The site considered here, on an ArsR family transcriptional regulator from Thermoprotei, poses a problem of mixed chemistry. Its helices expose leucine, isoleucine and aromatic side chains among charges of both signs, so a binder has to cover an oily surface while accommodating the charged groups around it. The binder is a 66-residue minibinder that meets the site with two helices. All structures and outcomes described here are computed predictions, not experimental measurements.

Target sequence: MTSNIKKDFIERVLSSPGRYRVLKYLLINGGGNINKISRELDLSYSLVKKYLEEMISVGIVEEIRLGRTRYFTPVWTDPRLRILKELIDSEREE

Starting binder: SELEEYYESLYEEAKEALREMGKFMLEEEKNPDEKKKKRMERKVDKAIVRAREVFEEELRLELQQQ

Modelled complex:
């Protein structure tokens, strides 16, 4: 938890539309596997995998093994995610 | 203190993240007009105020536990 958190978070999570879409998907759906995220967002498997690994590296996503499936979930105890989720929810409430 | 500096860093990061999130959310709108842009800006500003309140409360609670 150092001064580098700010740079790494923005660069790895919100530096492109694709990364934004993956993060938003996870926050709305509570998680997902790579194939489902890839299909629903029309992003390649390798790109989704890369983005998820970046989010794991900054500590906002964790991987859970459910049998043969790699499932990725938000780390909801991170206040950065709760605040972003609230903004997303405010737009959906209209 | 080190704890105060940590929470200030978290707040600054959250503020930038909320602005980026708002930018992307607006870009998803087809033909956003000035009314939609101002509405998004207000939502982001409100979220920034709330983020400040959240981090200040967490800092206060941690200082009380010490």
């Amino acid at each position: 938890m150092t001064s580098n958190i700010k740079k790494d978070f923005i660069e790895r999570v919100l530096s492109s539309p694709g990364r934004y879409r993956v993060l938003k998907y996870l926050l709305i759906n509570g998680g997902g596997n790579i194939n489902k995220i890839s299909r629903e967002l029309d992003l390649s498997y390798s790109l989704v995998k890369k983005y998820l690994e970046e989010m794991i590296s900054v500590g906002i996503v964790e991987e859970i093994r459910l049998g043969r499936t790699r499932y990725f979930t938000p780390v909801w105890t991170d206040p950065r995610l709760r605040i972003l989720k609230e903004l997303i929810d405010s737009e959906r409430e209209e | 203190s080190e704890l105060e500096e940590y929470y200030e860093s978290l707040y600054e990061e959250a503020k930038e993240a909320l602005r980026e999130m708002g930018k992307f959310m607006l870009e998803e709108e087809k033909n956003p007009d000035e009314k939609k842009k101002k509405r998004m800006e207000r939502k982001v500003d409100k979220a920034i105020v709330r983020a400040r309140e959240v981090f200040e409360e967490e800092l206060r609670l941690e200082l009380q536990q010490q």

Each variant is compared with the parent, meaning the best design so far, and every replacement is made in the binder.

The first variant is M21D/E29H. Met21, on helix 1, rests against the target's Tyr20, Leu84, Leu87 and Ile88, while Glu29, in the loop, lies near the like charge of target Glu91. With these replacements, predicted affinity falls steeply, and no reliable bound structure emerges. Burying an aspartate among nonpolar side chains is the likely cost, although the two changes are not separated.

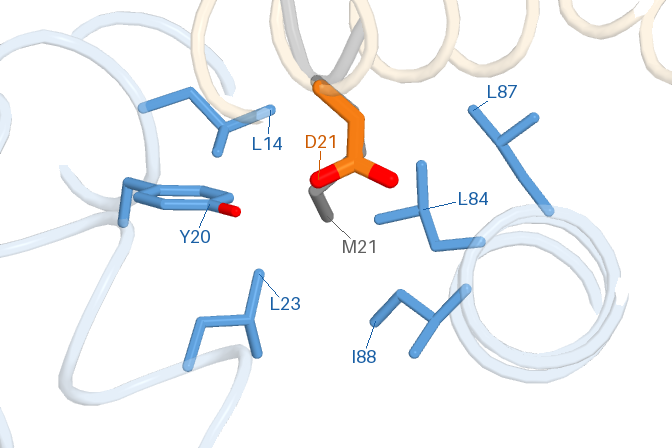
M21D is laid onto the parent's pose, with the old side chain gray, the new one orange, and target residues including Tyr20, Leu84, Leu87 and Ile88 blue. Each close-up shows one of several predicted models, with close polar atoms joined by dashes; the discussion ignores those that don't recur across predictions.

M21L/E58V puts leucine into the same nonpolar cluster and replaces Glu58, on helix 2, which forms a salt bridge with target Arg82. Carrying both, the binder is severely impaired in modelled binding and cannot be placed with confidence. Leucine keeps the hydrophobicity of methionine but is shorter and branched, so poor fit, the missing salt bridge, or both could be responsible.

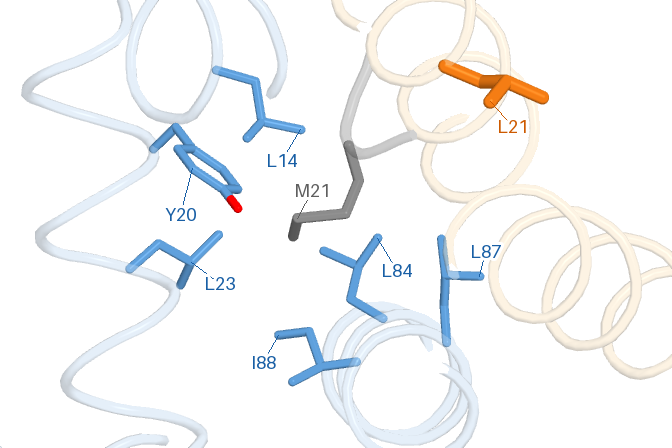
M21L is overlaid on the parent's pose among target Tyr20, Leu84, Leu87 and Ile88.

Next, R39Y is examined, at a helix 2 position where arginine only grazes target Glu94. Predicted binding is greatly diminished, and the bound arrangement becomes uncertain. A positive charge may be useful near this acidic end of the target, but so faint a contact does not explain so large a loss.

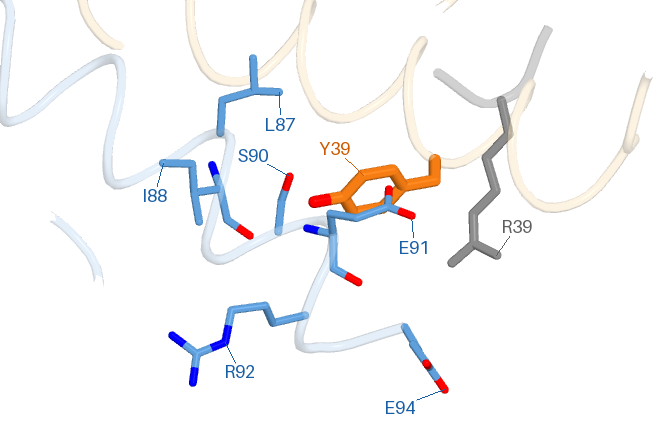
R39Y is set on the parent's pose near target Ser90, Glu91 and Glu94.

L18M changes a helix 1 leucine that nestles against the target's Ile83, Leu84 and Leu87. Computed affinity falls. Methionine still reaches target Ile83 and Leu87 but loses Leu84, suggesting that a branched side chain fills this spot better than a slender, flexible one.

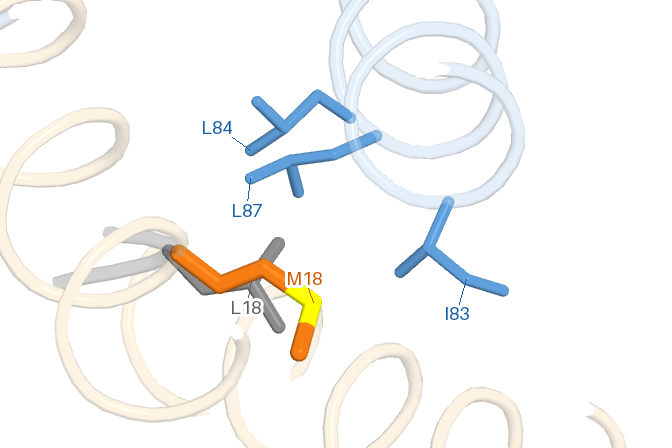
L18M is shown with target Ile83, Leu84 and Leu87.

E13W/E28V replaces two glutamates on helix 1. Glu13 touches the target's Lys6 and Phe9 and pairs with its Arg80, while Glu28 hydrogen-bonds to target Tyr20 and pairs with target Lys24. Relative to the parent, this variant is impaired in predicted binding. Trp13 and Val28 keep the packing, but the salt bridges and hydrogen bond disappear. Elsewhere, binder Leu10 gains target Pro79 and Arg80, and binder Glu20 loses target Leu14. Nonpolar contact apparently does not repay the lost polar interactions.

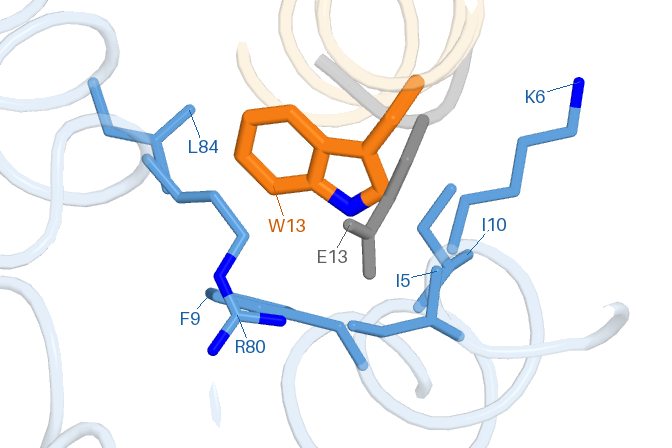
E13W is shown beside target Lys6, Phe9 and Arg80.

In M25L/D33S, the old Met25 on helix 1 lies against target Tyr20, Leu87 and Glu91, whereas Asp33 in the loop has no lasting contact. Modelled binding is essentially unaffected, and the parent is retained. Leu25 keeps target Tyr20 and Leu87 and trades target Glu91 for Lys24, while binder Glu13 loses its packing against target Arg80. Leucine seems an adequate substitute here.

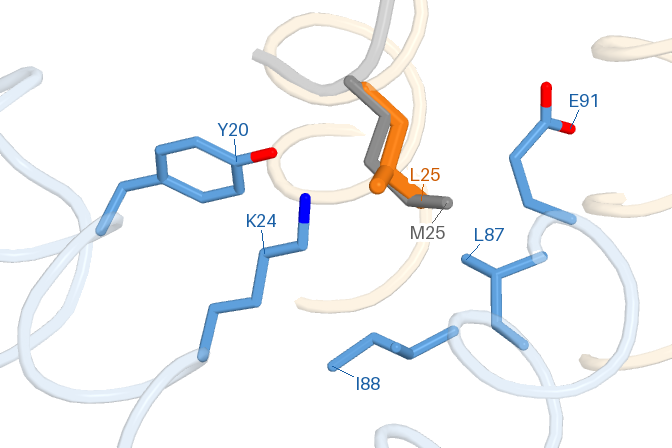
M25L is shown with target Tyr20, Lys24, Leu87 and Glu91.

A47H enlarges a helix 2 alanine that scarcely reaches target Ile83 and Leu87. Through this replacement, predicted affinity rises. His47 settles against target Glu86 and Leu87, probably filling space that alanine leaves open, with a polar ring suited to the border between charged and oily surface. Binder Leu10 also gains target Arg80, binder Ala17 gains target Leu84, and binder Arg39 forms a salt bridge with target Glu94, although binder Val44 loses target Leu87. A47H is carried forward in the new parent.

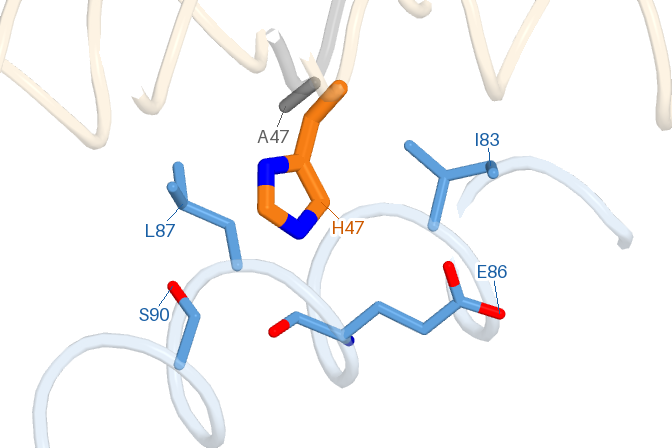
A47H is shown with target Ile83, Glu86, Leu87 and Ser90.

E13M/E28Y returns to the glutamates that pair with target Arg80 and Lys24, the latter glutamate also bonding to target Tyr20. Carrying these replacements, the binder is greatly impaired in computed binding, with no dependable placement. As with E13W/E28V, the loss of charge pairing is a plausible cause, but neither variant shows which glutamate matters more.

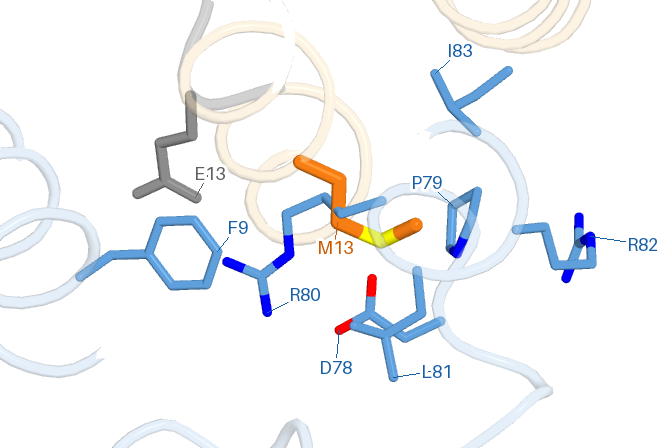
E13M is laid onto the parent's pose near target Phe9, Pro79 and Arg80.

Here M21I is examined alone. In the current parent, Met21 contacts target Leu14, Tyr20, Leu84 and Ile88. Predicted binding is sharply diminished, and no convincing complex forms. Isoleucine is hydrophobic too, but it branches next to the backbone, so the position probably depends on methionine's reach and flexibility.

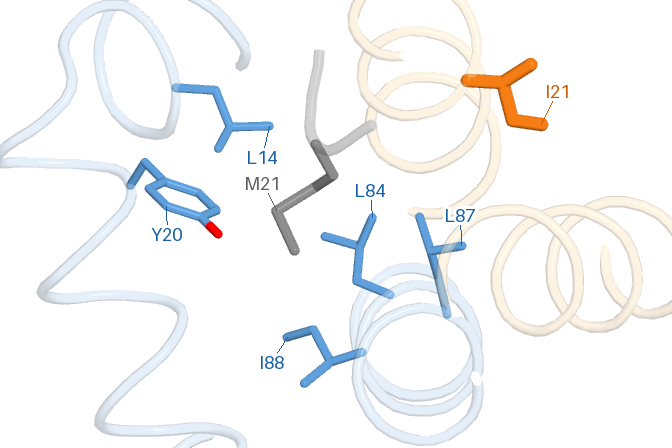
M21I is overlaid on the parent's pose among target Leu14, Tyr20, Leu84 and Ile88.

A14Y/H47F places aromatic rings at Ala14, which brushes target Arg80 from helix 1, and at His47, which lies against target Glu86 and Leu87. Modelled affinity falls far below the parent's, leaving the new contacts undefined. Tyrosine may crowd the interface, or phenylalanine may suit the acidic neighbor less well than histidine does.

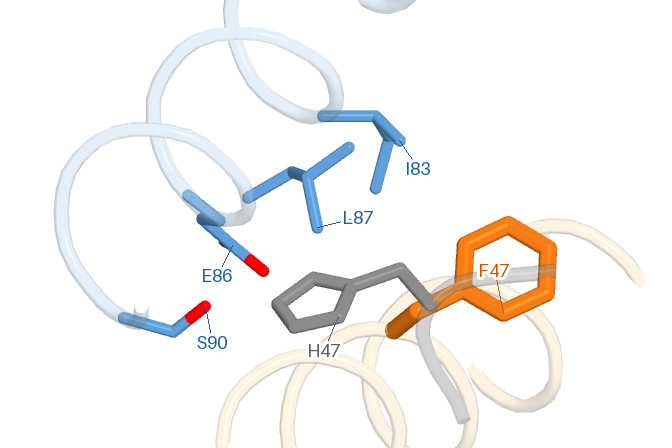
H47F is set on the parent's pose beside target Ile83, Glu86, Leu87 and Ser90.

E16L alters a helix 1 glutamate in marginal contact with target Ile10. Carrying it, the binder is about unchanged in predicted binding, and the replacement is not kept. Leu16 does pack against target Ile10, but a contact at the rim may bury too little surface to matter.

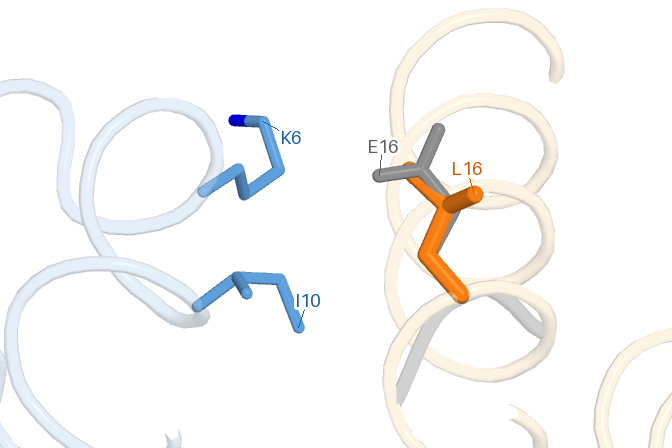
E16L is shown with target Lys6 and Ile10.

M21P is examined next, replacing the methionine that sits among target Leu14, Tyr20, Leu84 and Ile88. Computed binding is drastically diminished, and the binder finds no well-defined position. Proline lacks both methionine's reach and a backbone amide hydrogen, so it probably disturbs helix 1 as well as removing packing.

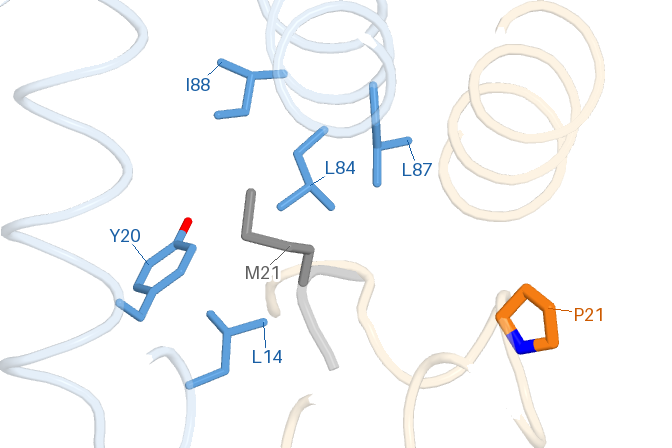
M21P is laid onto the parent's pose among target Leu14, Tyr20, Leu84 and Ile88.

M25S shortens the side chain that covers target Tyr20, Leu87 and Glu91. Predicted affinity falls steeply, with no trustworthy bound structure. Since leucine is tolerated here in M25L/D33S, the position appears to need nonpolar bulk, which a small, polar serine cannot supply.

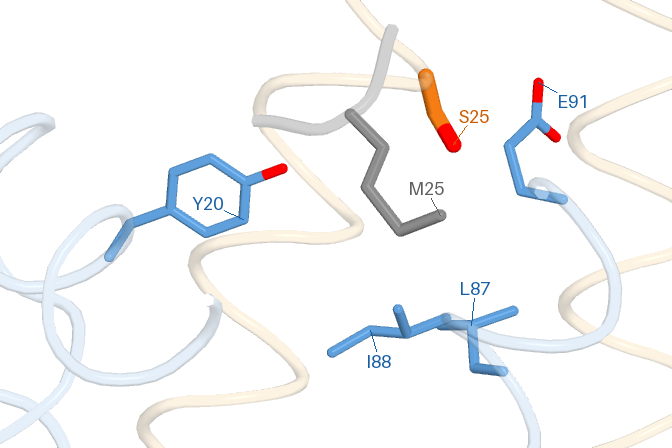
M25S is overlaid on the parent's pose near target Tyr20, Leu87, Ile88 and Glu91.

E16F puts an aromatic ring in place of the glutamate that just reaches target Ile10. This variant is roughly level with the parent in modelled binding and is set aside. Phe16 makes no persistent contact with the target. Together with E16L, this suggests that position 16 contributes little.

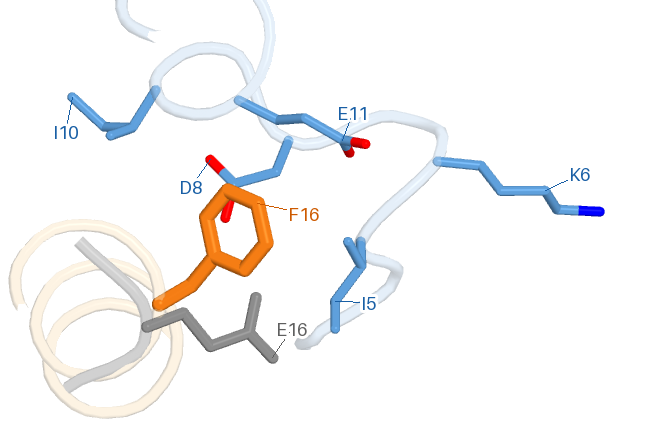
E16F is shown near target Lys6, Ile10 and Glu11.

In E28Q/F55D, one replacement neutralizes the glutamate that engages target Tyr20 and Lys24, and the other puts a charge where Phe55, on helix 2, leans on target Pro79 and Arg80. Predicted binding is greatly diminished, and the binder's placement is unresolved. Losing either the salt bridge or the aromatic packing could account for this.

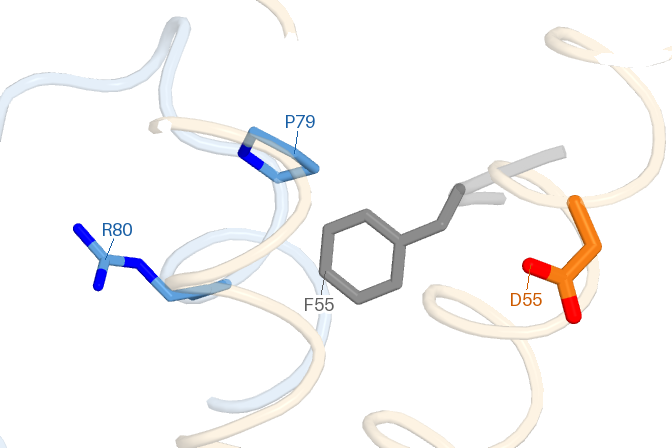
F55D is set on the parent's pose beside target Pro79 and Arg80.

F24I replaces a helix 1 ring that spans the target's Leu14, Ser16, Pro17 and Tyr20. Computed affinity falls. Ile24 keeps only target Leu14 and Tyr20. Binder Met25 gains target Ile88, but binder Glu28 loses its hydrogen bond to target Tyr20, and binder Leu10 and Ala17 lose target Arg80 and Leu84, respectively. A broad ring probably covers this stretch better and helps seat the rest of the helix.

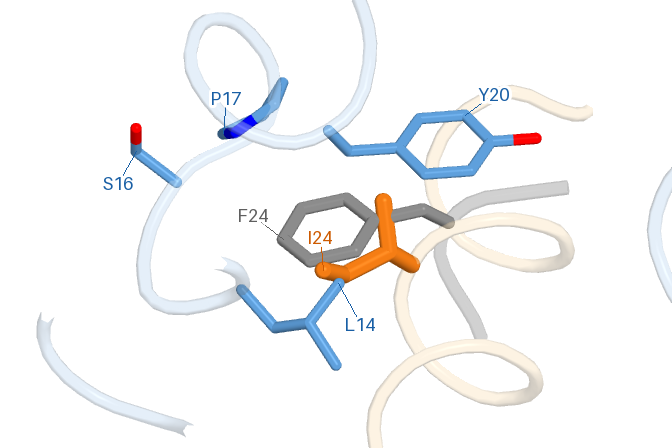
F24I is shown with target Leu14, Ser16, Pro17 and Tyr20.

F24Y/E58F adds a hydroxyl to that same ring and replaces Glu58, which touches target Pro79 and pairs with target Arg82. Carrying both, the binder is severely impaired in predicted binding, and no contacts can be assigned reliably. This variant alone cannot distinguish the effect of the hydroxyl from that of the lost salt bridge.

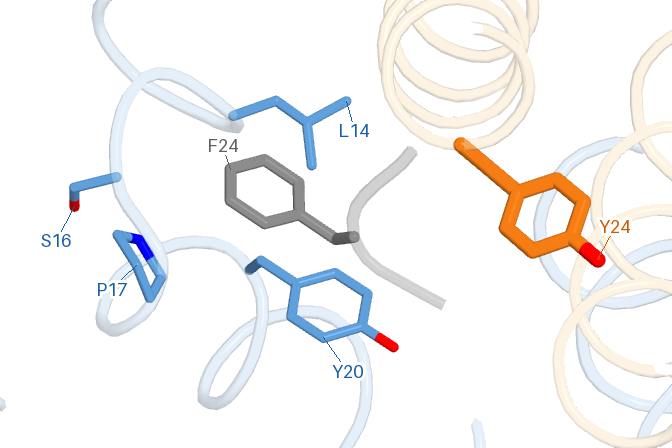
F24Y is laid onto the parent's pose with target Leu14, Ser16, Pro17 and Tyr20.

Now F24Y/E56R is examined, combining the same change over target Leu14, Ser16, Pro17 and Tyr20 with one at Glu56, a helix 2 residue without a stable target contact. Modelled binding is enhanced, and this variant becomes the parent. Tyr24 keeps the ring's packing and adds hydrogen bonds to the backbone of target Leu14 and Ser16, while binder Glu13 loses touch with target Lys6. Arg56 also makes no stable contact, so the hydrogen bonds are the likelier source of the gain, though a contribution from the charge reversal cannot be excluded. The comparison also points to E58F as the probable liability in F24Y/E58F.

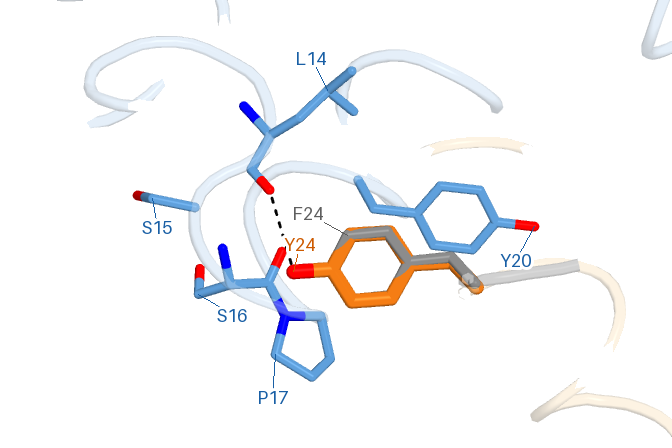
F24Y is shown with target Leu14, Ser15, Ser16, Pro17 and Tyr20.

E13Q/M21I changes Glu13, which touches target Phe9 and pairs with target Arg80, and Met21, which here meets target Tyr20, Leu84, Leu87 and Ile88. Predicted affinity falls sharply. The binder shifts on the target, leaving Gln13 without a steady partner and Ile21 only skimming target Leu14 and Ile83. Binder Arg39 loses its salt bridge to target Glu91, and binder Glu58 its packing on target Pro79. Because M21I is very damaging by itself in the earlier prediction, it may be enough to explain this result.

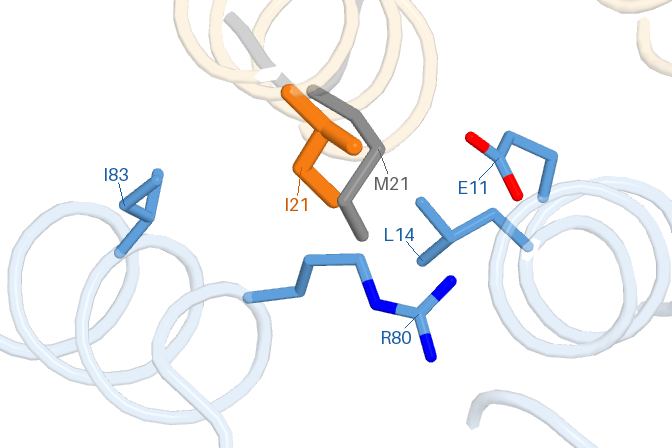
M21I is shown with the old binder laid onto the new pose, near target Glu11, Leu14, Arg80 and Ile83.

The best design overall carries F24Y/A47H/E56R. It is predicted to bind better than the starting binder, and its interface is modelled with confidence.

Final binder: SELEEYYESLYEEAKEALREMGKYMLEEEKNPDEKKKKRMERKVDKHIVRAREVFREELRLELQQQ

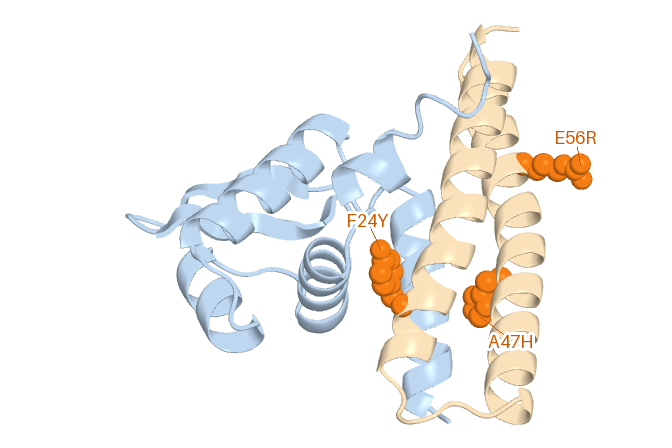
The final complex is shown with the target pale blue, the binder pale orange, and the side chains changed by F24Y/A47H/E56R as orange spheres.

For this target, the predictions favor a closely fitted nonpolar core on binder helix 1, facing the target's Tyr20, Leu84, Leu87 and Ile88. That means methionine at binder position 21, leucine at 18, and a sizeable hydrophobic residue such as methionine or leucine at 25. Position 24 does best with an aromatic ring, probably tyrosine, whose hydroxyl can reach the backbone of the target's loop. On helix 2, histidine is preferred to alanine at 47, and Phe55 covers target Pro79.

Around this core, the predictions favor keeping complementary charges: binder Glu13, Glu28 and Glu58 opposite target Arg80, Lys24 and Arg82, respectively, and binder Arg39 near target Glu91 and Glu94. The evidence for those glutamates and for Phe55 comes only from paired replacements, so it is less certain. Added hydrophobic bulk at binder position 16 brings no predicted benefit. The changes to avoid are charge, branching or proline at 21, a small polar residue at 25, loss of the ring at 24, and the exchange of salt bridges for nonpolar contact.